# Side-chain replacements in a minibinder against ribonuclease HII

The target was ribonuclease HII from Pseudomonadota, an enzyme that cleaves RNA in RNA–DNA hybrids. Its site spanned loops and helices, combining charged side chains and exposed backbone with prolines and aromatic rings.

Target sequence: MVVAGCDEVGRGPLAGDVVAAAVILGDYIPQGLADSKKLSEKKRERLFPEIQSHAVAFAIGRASVNEIDELNILNASLLAMKRAVEALTVRPDHVLVDGNKLPTWDYSAEAVVGGDGTVPAISAASILAKVTRDQELIALDAQYPEYGFAKHKGYPTSQHMAAIKAHGILPIHRRSFGPIARLLNA

Starting binder, 66 residues: MSDRERRFERIFESLLARAREELRRQGRDPDAPDALADELGVILEPRDFTDEEWEAAYALFRRLLR

Co-folded model of the target and the binder:
């Protein structure tokens, strides 16, 4: 029975994609996967290549800023997870998804409450999604150094809001989100 | 601790409690900092918050983001 784990990250930031990952683990389970969302950045970065080299398959799915604005954040996150599972090079027999909601899809699946802390494949997916999204925001920091993306990862901190007021709204900002929409209508 | 700081802390804890309750309703871990940051962002997505609520939210994000 081929089982995939799936999770997403990035529902709350004002900027950037929602990123999801799907992972099919093999016989070797990297140590330290438990409670991936409580892990330090350094530990997640250490586990990232270990997951990639030992997984049977993994894939990333995204929903863009434009799709978030068009759909809404909750449906965009489901779309990102759907894309992650669909991109797996090995079709899973069953998919375990963190939380209590599932994408609309043809897979046998179940939502697992607290799955990122209890199911190794979901923990692995959570780490891949988090590190991937963080790396994308660090790249945005290099492109737009005035905004602090390497630090706040797009979340609505006072640093981020001050930067938007000083330097403007970027194409990668989620225009449908209240803090951004309020500035556009000022 | 000033009265402004006390009121600010109450707003801050109210937003945190709301984020935790939403995570529990969703079947997600209410103690995970990254999940809390994401859920708080979803709560803030509507435009109705007062300036004081925004200040509390910004402080909470700083606290949750290592």
């Amino acid at each position: 029975m081929v089982v995939a784990g799936c999770d997403e990250v990035g529902r709350g930031p004002l900027a950037g994609d929602v990123v999801a990952a799907a992972v099919i683990l093999g016989d070797y389970i990297p140590q330290g996967l438990a409670d991936s969302k409580k892990l330090s950045e350094k530990k997640r970065e250490r586990l990232f290549p270990e997951i990639q080299s030992h997984a049977v398959a993994f894939a990333i799915g995204r929903a863009s800023v434009n799709e978030i604005d068009e759909l809404n954040i909750l449906n965009a996150s489901l779309l990102a997870m759907k894309r992650a599972v669909e991109a797996l090079t090995v079709r899973p027999d069953h998919v375990l998804v963190d939380g209590n909601k599932l994408p609309t899809w043809d897979y046998s699946a179940e939502a697992v409450v607290g799955g990122d802390g209890t199911v190794p494949a979901i923990s692995a997916a959570s780490i891949l999604a988090k590190v991937t999204r963080d790396q994308e925001l660090i790249a945005l920091d290099a492109q737009y150094p005035e905004y602090g993306f390497a630090k706040h990862k797009g979340y609505p901190t006072s640093q981020h809001m001050a930067a938007i007021k000083a330097h403007g709204i970027l194409p990668i900002h989620r225009r449908s989100f209240g803090p951004i929409a309020r500035l556009l209508n000022a | 601790m000033s009265d402004r700081e006390r009121r600010f802390e109450r707003i801050f804890e109210s937003l945190l409690a709301r984020a935790r309750e939403e995570l529990r309703r969703q079947g997600r871990d209410p103690d995970a900092p990254d999940a809390l940051a994401d859920e708080l962002g979803v709560i803030l997505e509507p435009r109705d918050f007062t300036d004081e609520e925004w200040e509390a939210a910004y402080a909470l994000f700083r606290r949750l983001l290592r």

All structures and outcomes below came from computation rather than measurement. Every replacement was made in the binder, and each mutant was compared with the parent sequence, the best design up to that point. Replacements were carried forward only where stated.

## Tryptophan in place of both Asp34 and Phe61

This mutant ranked far lower and could not be placed reliably. Asp34, in helix 2, had formed salt bridges with target Arg44 and Lys130, while Phe61, in helix 3, lay against target Tyr155, Pro156 and Thr157. Lost charge or added bulk could have been responsible.

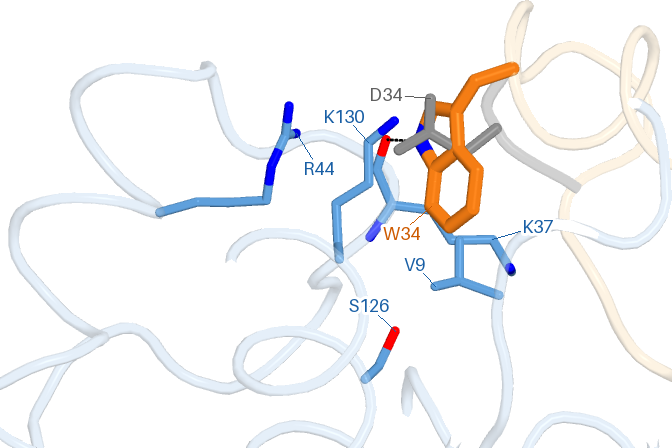
Tryptophan (orange) in place of Asp34 (gray), with target Lys37, Arg44 and Lys130 (blue). Each close-up shows one of several predicted models, with close polar atoms joined by dashes; only those that persist from model to model count as bonds in the text.

## Arginine in place of Ala37, tyrosine in place of Asp38

The predicted effect was strongly negative, with no dependable binding geometry. Ala37 had rested on target Tyr155, and Asp38 had hydrogen-bonded to that tyrosine and the backbone of target Gly10, Arg11 and Gly12. Larger side chains probably fitted this close approach poorly.

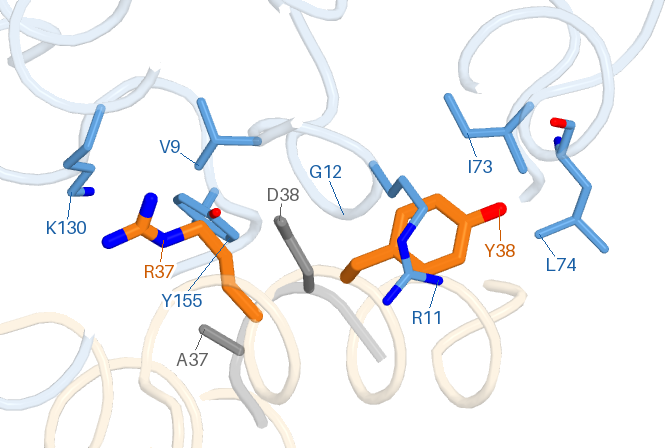
Arginine and tyrosine in place of Ala37 and Asp38, overlaid on the parent pose with target Arg11, Gly12 and Tyr155.

## Glycine in place of Asp34, arginine in place of Ala37

The pair underperformed badly in silico, leaving the binder's placement uncertain. Glycine removed Asp34's salt-bridging carboxylate and may have loosened helix 2, while arginine may have crowded target Tyr155.

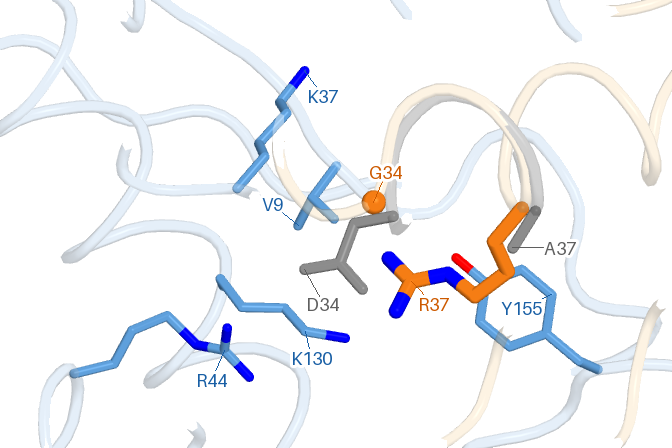
Glycine and arginine in place of Asp34 and Ala37, overlaid on the parent pose with target Arg44, Lys130 and Tyr155.

## Glutamate in place of Ala35, valine in place of Glu39

This mutant was predicted to bind far worse and yielded no convincing complex. Ala35 had only grazed target Arg11 and Lys37, whereas Glu39 had formed a salt bridge with that arginine. Valine could not supply it, and a carboxylate one turn earlier apparently did not compensate.

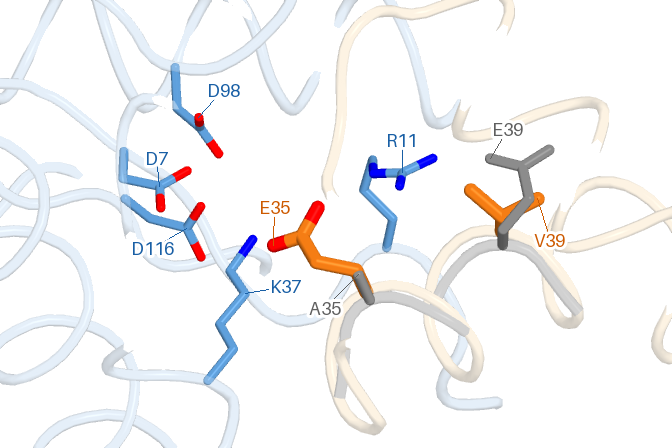
Glutamate and valine in place of Ala35 and Glu39, overlaid on the parent pose with target Arg11 and Lys37.

## Lysine in place of Arg28, glutamate in place of Arg62

The mutant ranked far higher and became the parent sequence. Arg28, in a binder loop, had paired with target Asp7, Glu8 and Asp98 but lay near the positive target Arg11. Lysine kept only the Asp98 bridge and avoided that like charge.

Arg62 had scarcely reached target Ser158, whereas glutamate packed against target Thr157 and Ser158 and hydrogen-bonded to the backbone of Ser158 and Gln159. These two begin a target helix, where exposed amides generally favor a negative charge. Binder Asp51 also gained a salt bridge with target Arg182. Neither replacement could be credited alone.

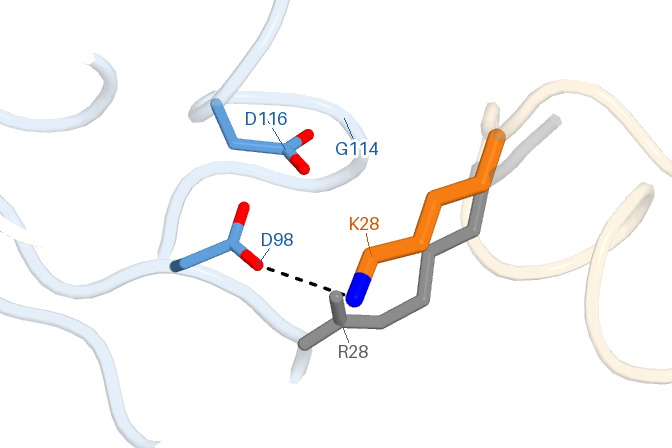
Lysine in place of Arg28, with the earlier binder overlaid on the new pose beside target Asp98, Gly114 and Asp116.

## Glutamine in place of Phe12, phenylalanine in place of Tyr58

These replacements were predicted to stabilize the complex, and both were carried forward. Position 12 made no consistent target contact before or after. Phe58 retained the ring's packing against target Pro156, Ser158, Met161 and Pro179, although a backbone hydrogen bond to Ser158 disappeared. This largely nonpolar patch may prefer a ring without a hydroxyl, but that change was not isolated.

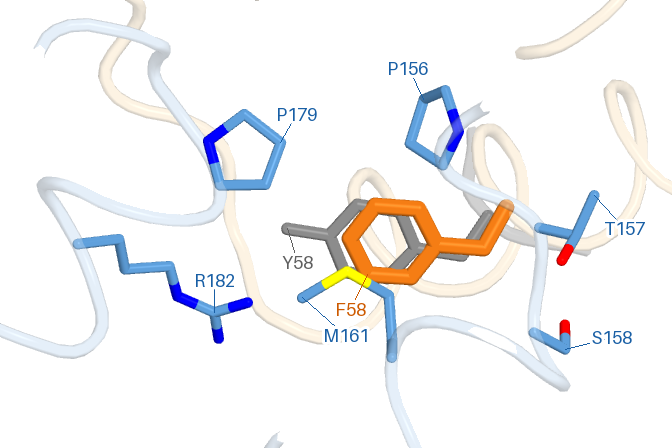
Phenylalanine in place of Tyr58, with target Pro156, Ser158, Met161 and Pro179.

## Isoleucine in place of Gly27

Predicted binding was much worse, and no reliable pose emerged. Gly27 had made a backbone hydrogen bond with target Gly114. The binder's loop may require a conformation that is easy for glycine but strained for a branched residue.

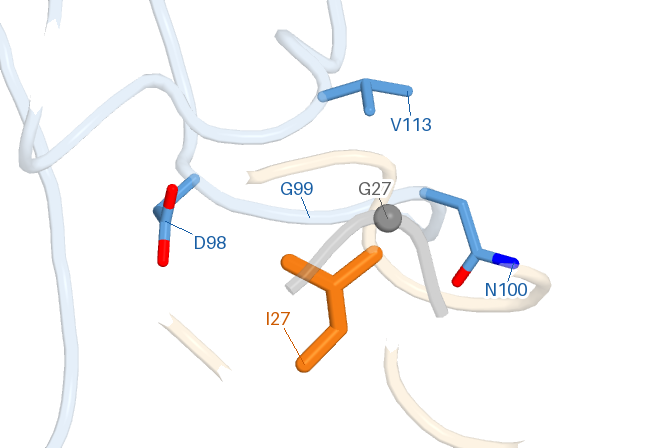
Isoleucine in place of Gly27, overlaid on the parent pose with target Asp98, Asn100 and Val113.

## Phenylalanine in place of Leu23

This mutant ranked far lower. Neither side chain touched the target consistently, so the contacts did not explain the result. The larger ring may have disturbed the binder's own packing around helix 1.

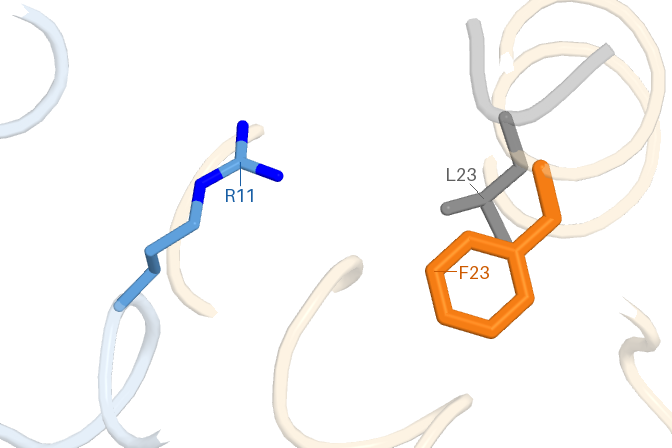
Phenylalanine in place of Leu23, with target Arg11.

## Arginine in place of Gln26

The predicted effect was about neutral, and glutamine stayed. Gln26 had only brushed the target, whereas Arg26 lay against target Arg11 and made a backbone hydrogen bond with target Asn100. Repulsion between the arginines may have offset the added contacts.

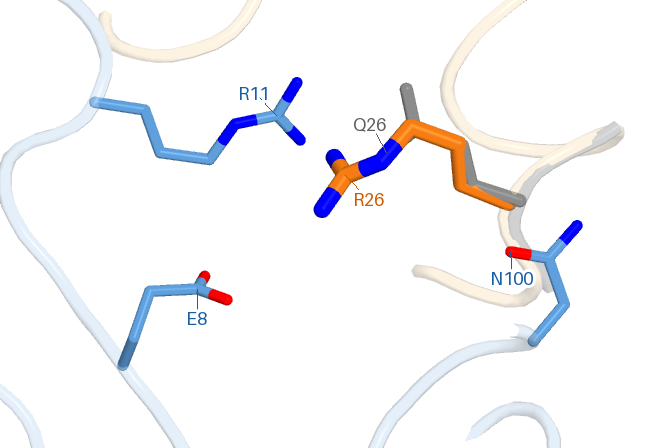
Arginine in place of Gln26, with target Glu8, Arg11 and Asn100.

## Histidine in place of Phe58

Histidine greatly underperformed in silico, giving no trustworthy arrangement of the chains. Its smaller, more polar ring was probably a poor substitute against target Pro156, Met161 and Pro179.

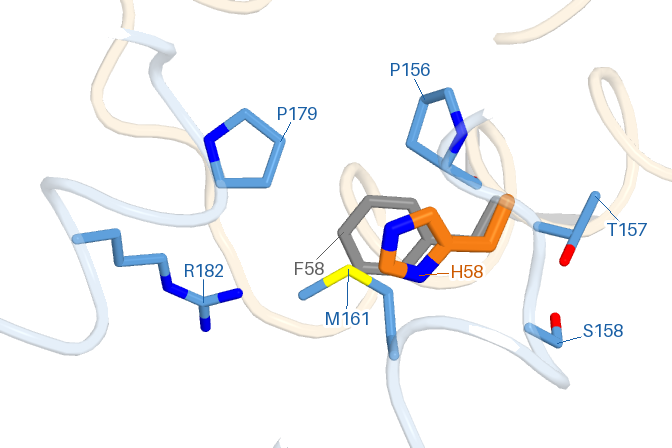
Histidine in place of Phe58, overlaid on the parent pose with target Pro156, Met161 and Pro179.

## Arginine in place of both Phe61 and Glu62

The pair was predicted to destabilize the complex severely, and its geometry was unresolved. Phe61 had covered target Tyr155 through Thr157, and Glu62 had bonded to the backbone of target Ser158 and Gln159. Flexible positive side chains plausibly suited neither role.

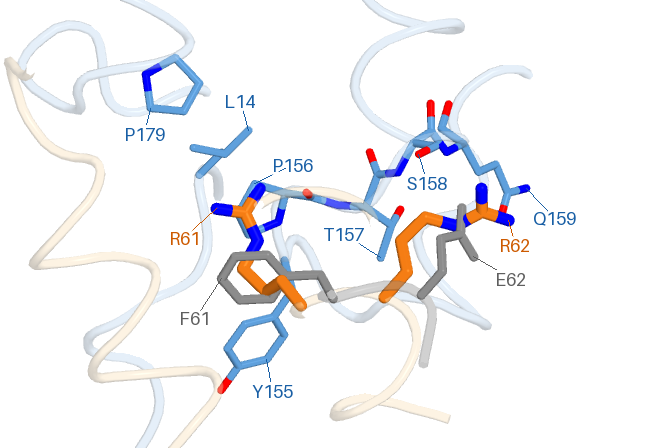
Arginines in place of Phe61 and Glu62, overlaid on the parent pose with target Tyr155 through Gln159.

## Serine in place of Asp34, histidine in place of Glu62

This mutant ranked lower. Asp34 made only glancing contacts in this parent sequence, as did serine in the mutant. His62 leaned on target Thr157 but lacked glutamate's hydrogen bonds to the target backbone, a possible cause that was not tested separately.

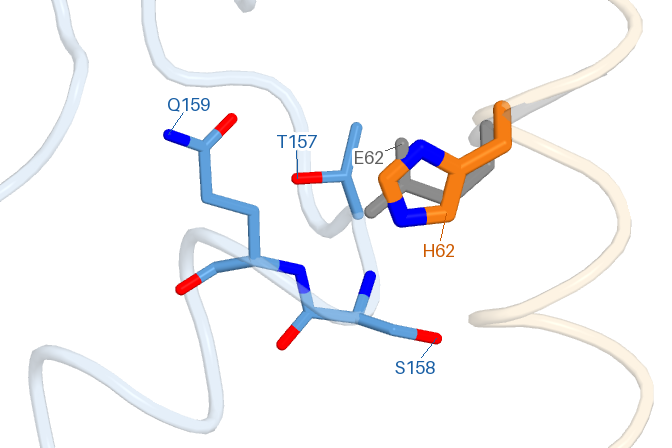
Histidine in place of Glu62, with target Thr157, Ser158 and Gln159.

## Glutamine in place of Arg25, valine in place of Trp54

A large negative effect was predicted, with no well-defined pose. Arg25 had hardly met target Asn100, but Trp54 had spread across target Gly178, Pro179 and Arg182. Valine was probably too small to cover that surface, though glutamine may also have contributed.

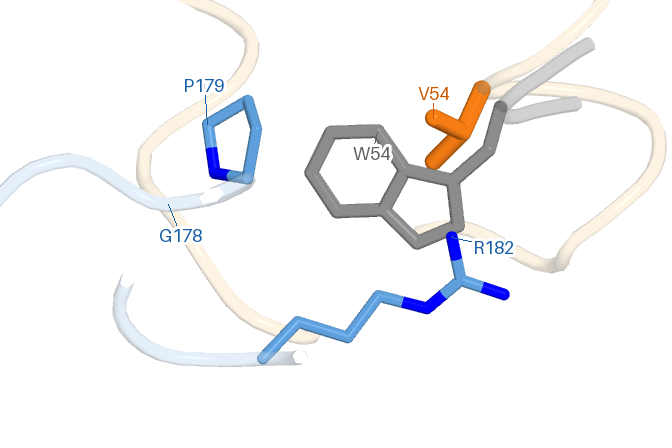
Valine in place of Trp54, overlaid on the parent pose with target Gly178, Pro179 and Arg182.

## Histidine in place of Asp38, lysine in place of Glu62

The mutant ranked far lower and could not be positioned with confidence. Both replacements removed carboxylates bonded to target backbone, at Gly10 through Gly12 and at Ser158 and Gln159. Neither new side chain was likely to reproduce those hydrogen bonds.

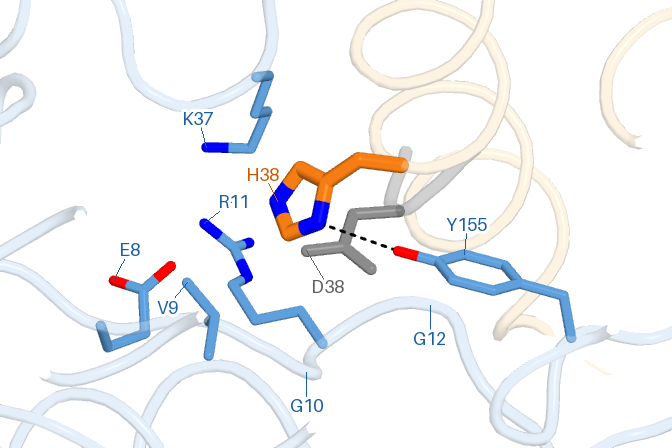
Histidine in place of Asp38, with target Gly10, Arg11, Gly12 and Tyr155.

## Alanine in place of Glu45

Alanine outperformed glutamate in silico and entered the parent sequence. It kept the packing against target Phe177 and added a backbone hydrogen bond with target Gly178, while binder Asp38 lost some contact with target Gly10 and Arg11. The added bond had also appeared in some glutamate-containing models, so it was an incomplete explanation. A small, uncharged residue may simply have sat better beside the aromatic ring.

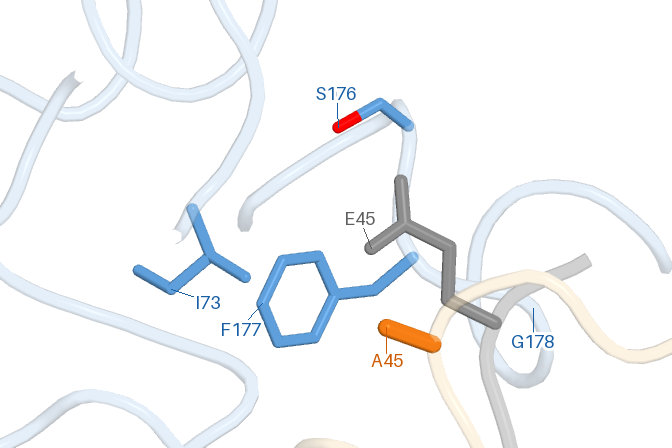
Alanine in place of Glu45, with target Ile73, Phe177 and Gly178.

## Aspartate in place of Ala37, glutamate in place of Phe58

This mutant was predicted to bind far worse. Asp37 still lay against target Tyr155, but Glu58 retained only target Met161, losing both prolines and a Ser158 backbone bond that the parent sequence had regained. Placing charges against these largely nonpolar surfaces was probably costly.

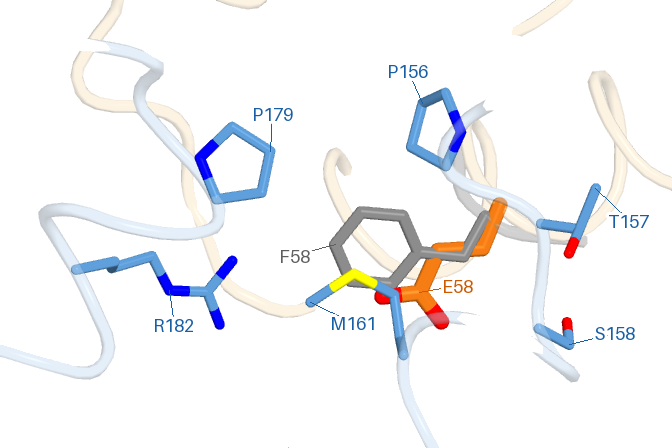
Glutamate in place of Phe58, with target Pro156, Met161 and Pro179.

## Methionine in place of Phe58

Methionine ranked far lower. It touched target Thr157 and Met161 but neither Pro156 nor Pro179, and binder Trp54 and Phe61 also lost some packing. This suggested that the position needed the ring's shape as well as its hydrophobicity.

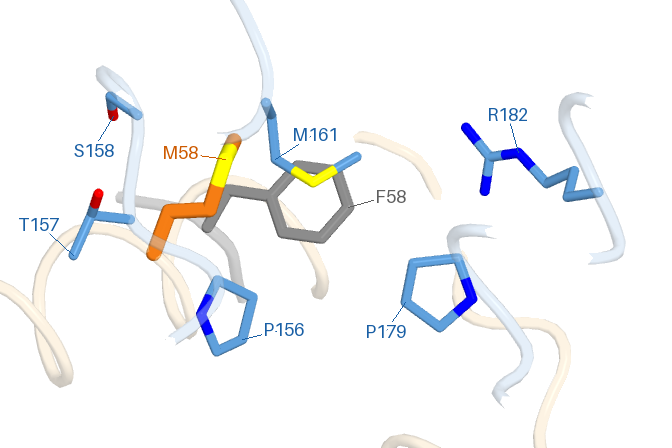
Methionine in place of Phe58, with target Pro156, Thr157, Met161 and Pro179.

## Lysine in place of Arg25

The ranking was essentially unchanged, and arginine was retained. Both residues only skimmed target Val113, consistent with a conservative exchange at the interface's edge.

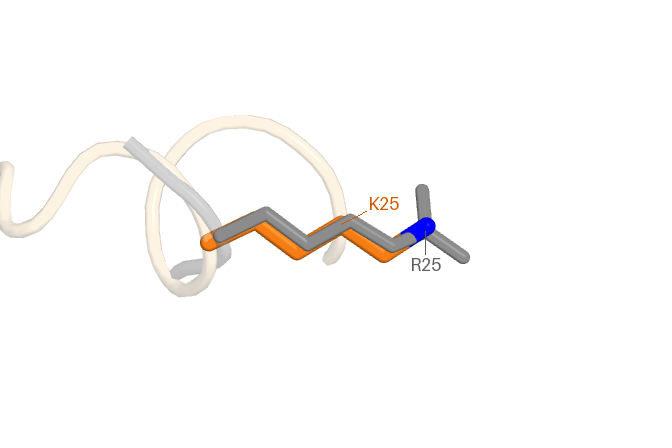
Lysine in place of Arg25, with no target residue near enough to draw.

## The final design and what the predictions favored

The best design ranked far higher than the start and had a confidently predicted interface. Its new residues were Gln12, Lys28, Ala45, Phe58 and Glu62.

Final sequence: MSDRERRFERIQESLLARAREELRRQGKDPDAPDALADELGVILAPRDFTDEEWEAAFALFERLLR

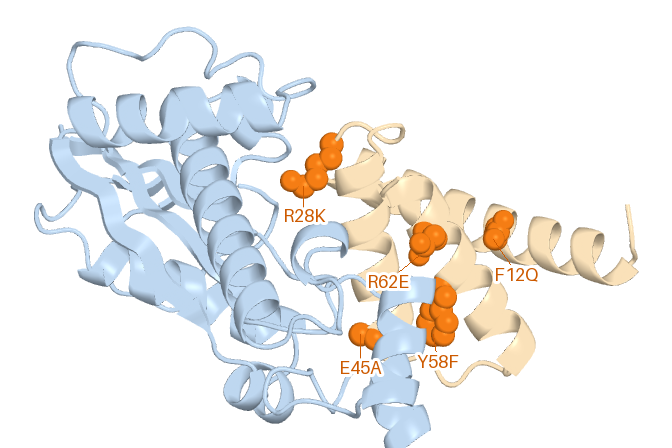
The final complex, with the target pale blue, the binder pale orange and side chains differing from the start as orange spheres.

The predictions favored an aromatic face on binder helix 3: Trp54 over target Pro179 and Arg182, Phe58 against target Pro156, Met161 and Pro179, and Phe61 along target Tyr155 through Thr157. They also favored carboxylates directed at target backbone, from binder Asp38 and Glu62. Binder Lys28, Glu39 and Asp51 supplied complementary charges for target Asp98, Arg11 and Arg182, respectively. Small residues suited binder positions 27, 37 and 45, while positions 25 and 26 tolerated the replacements tried.

The clearest changes to avoid, each predicted from a single replacement, were histidine or methionine at binder position 58, isoleucine at 27 and phenylalanine at 23. Paired replacements also argued, less directly, against shrinking Trp54, replacing Phe61, enlarging Ala37 or removing the negative charge at binder positions 38, 39 and 62.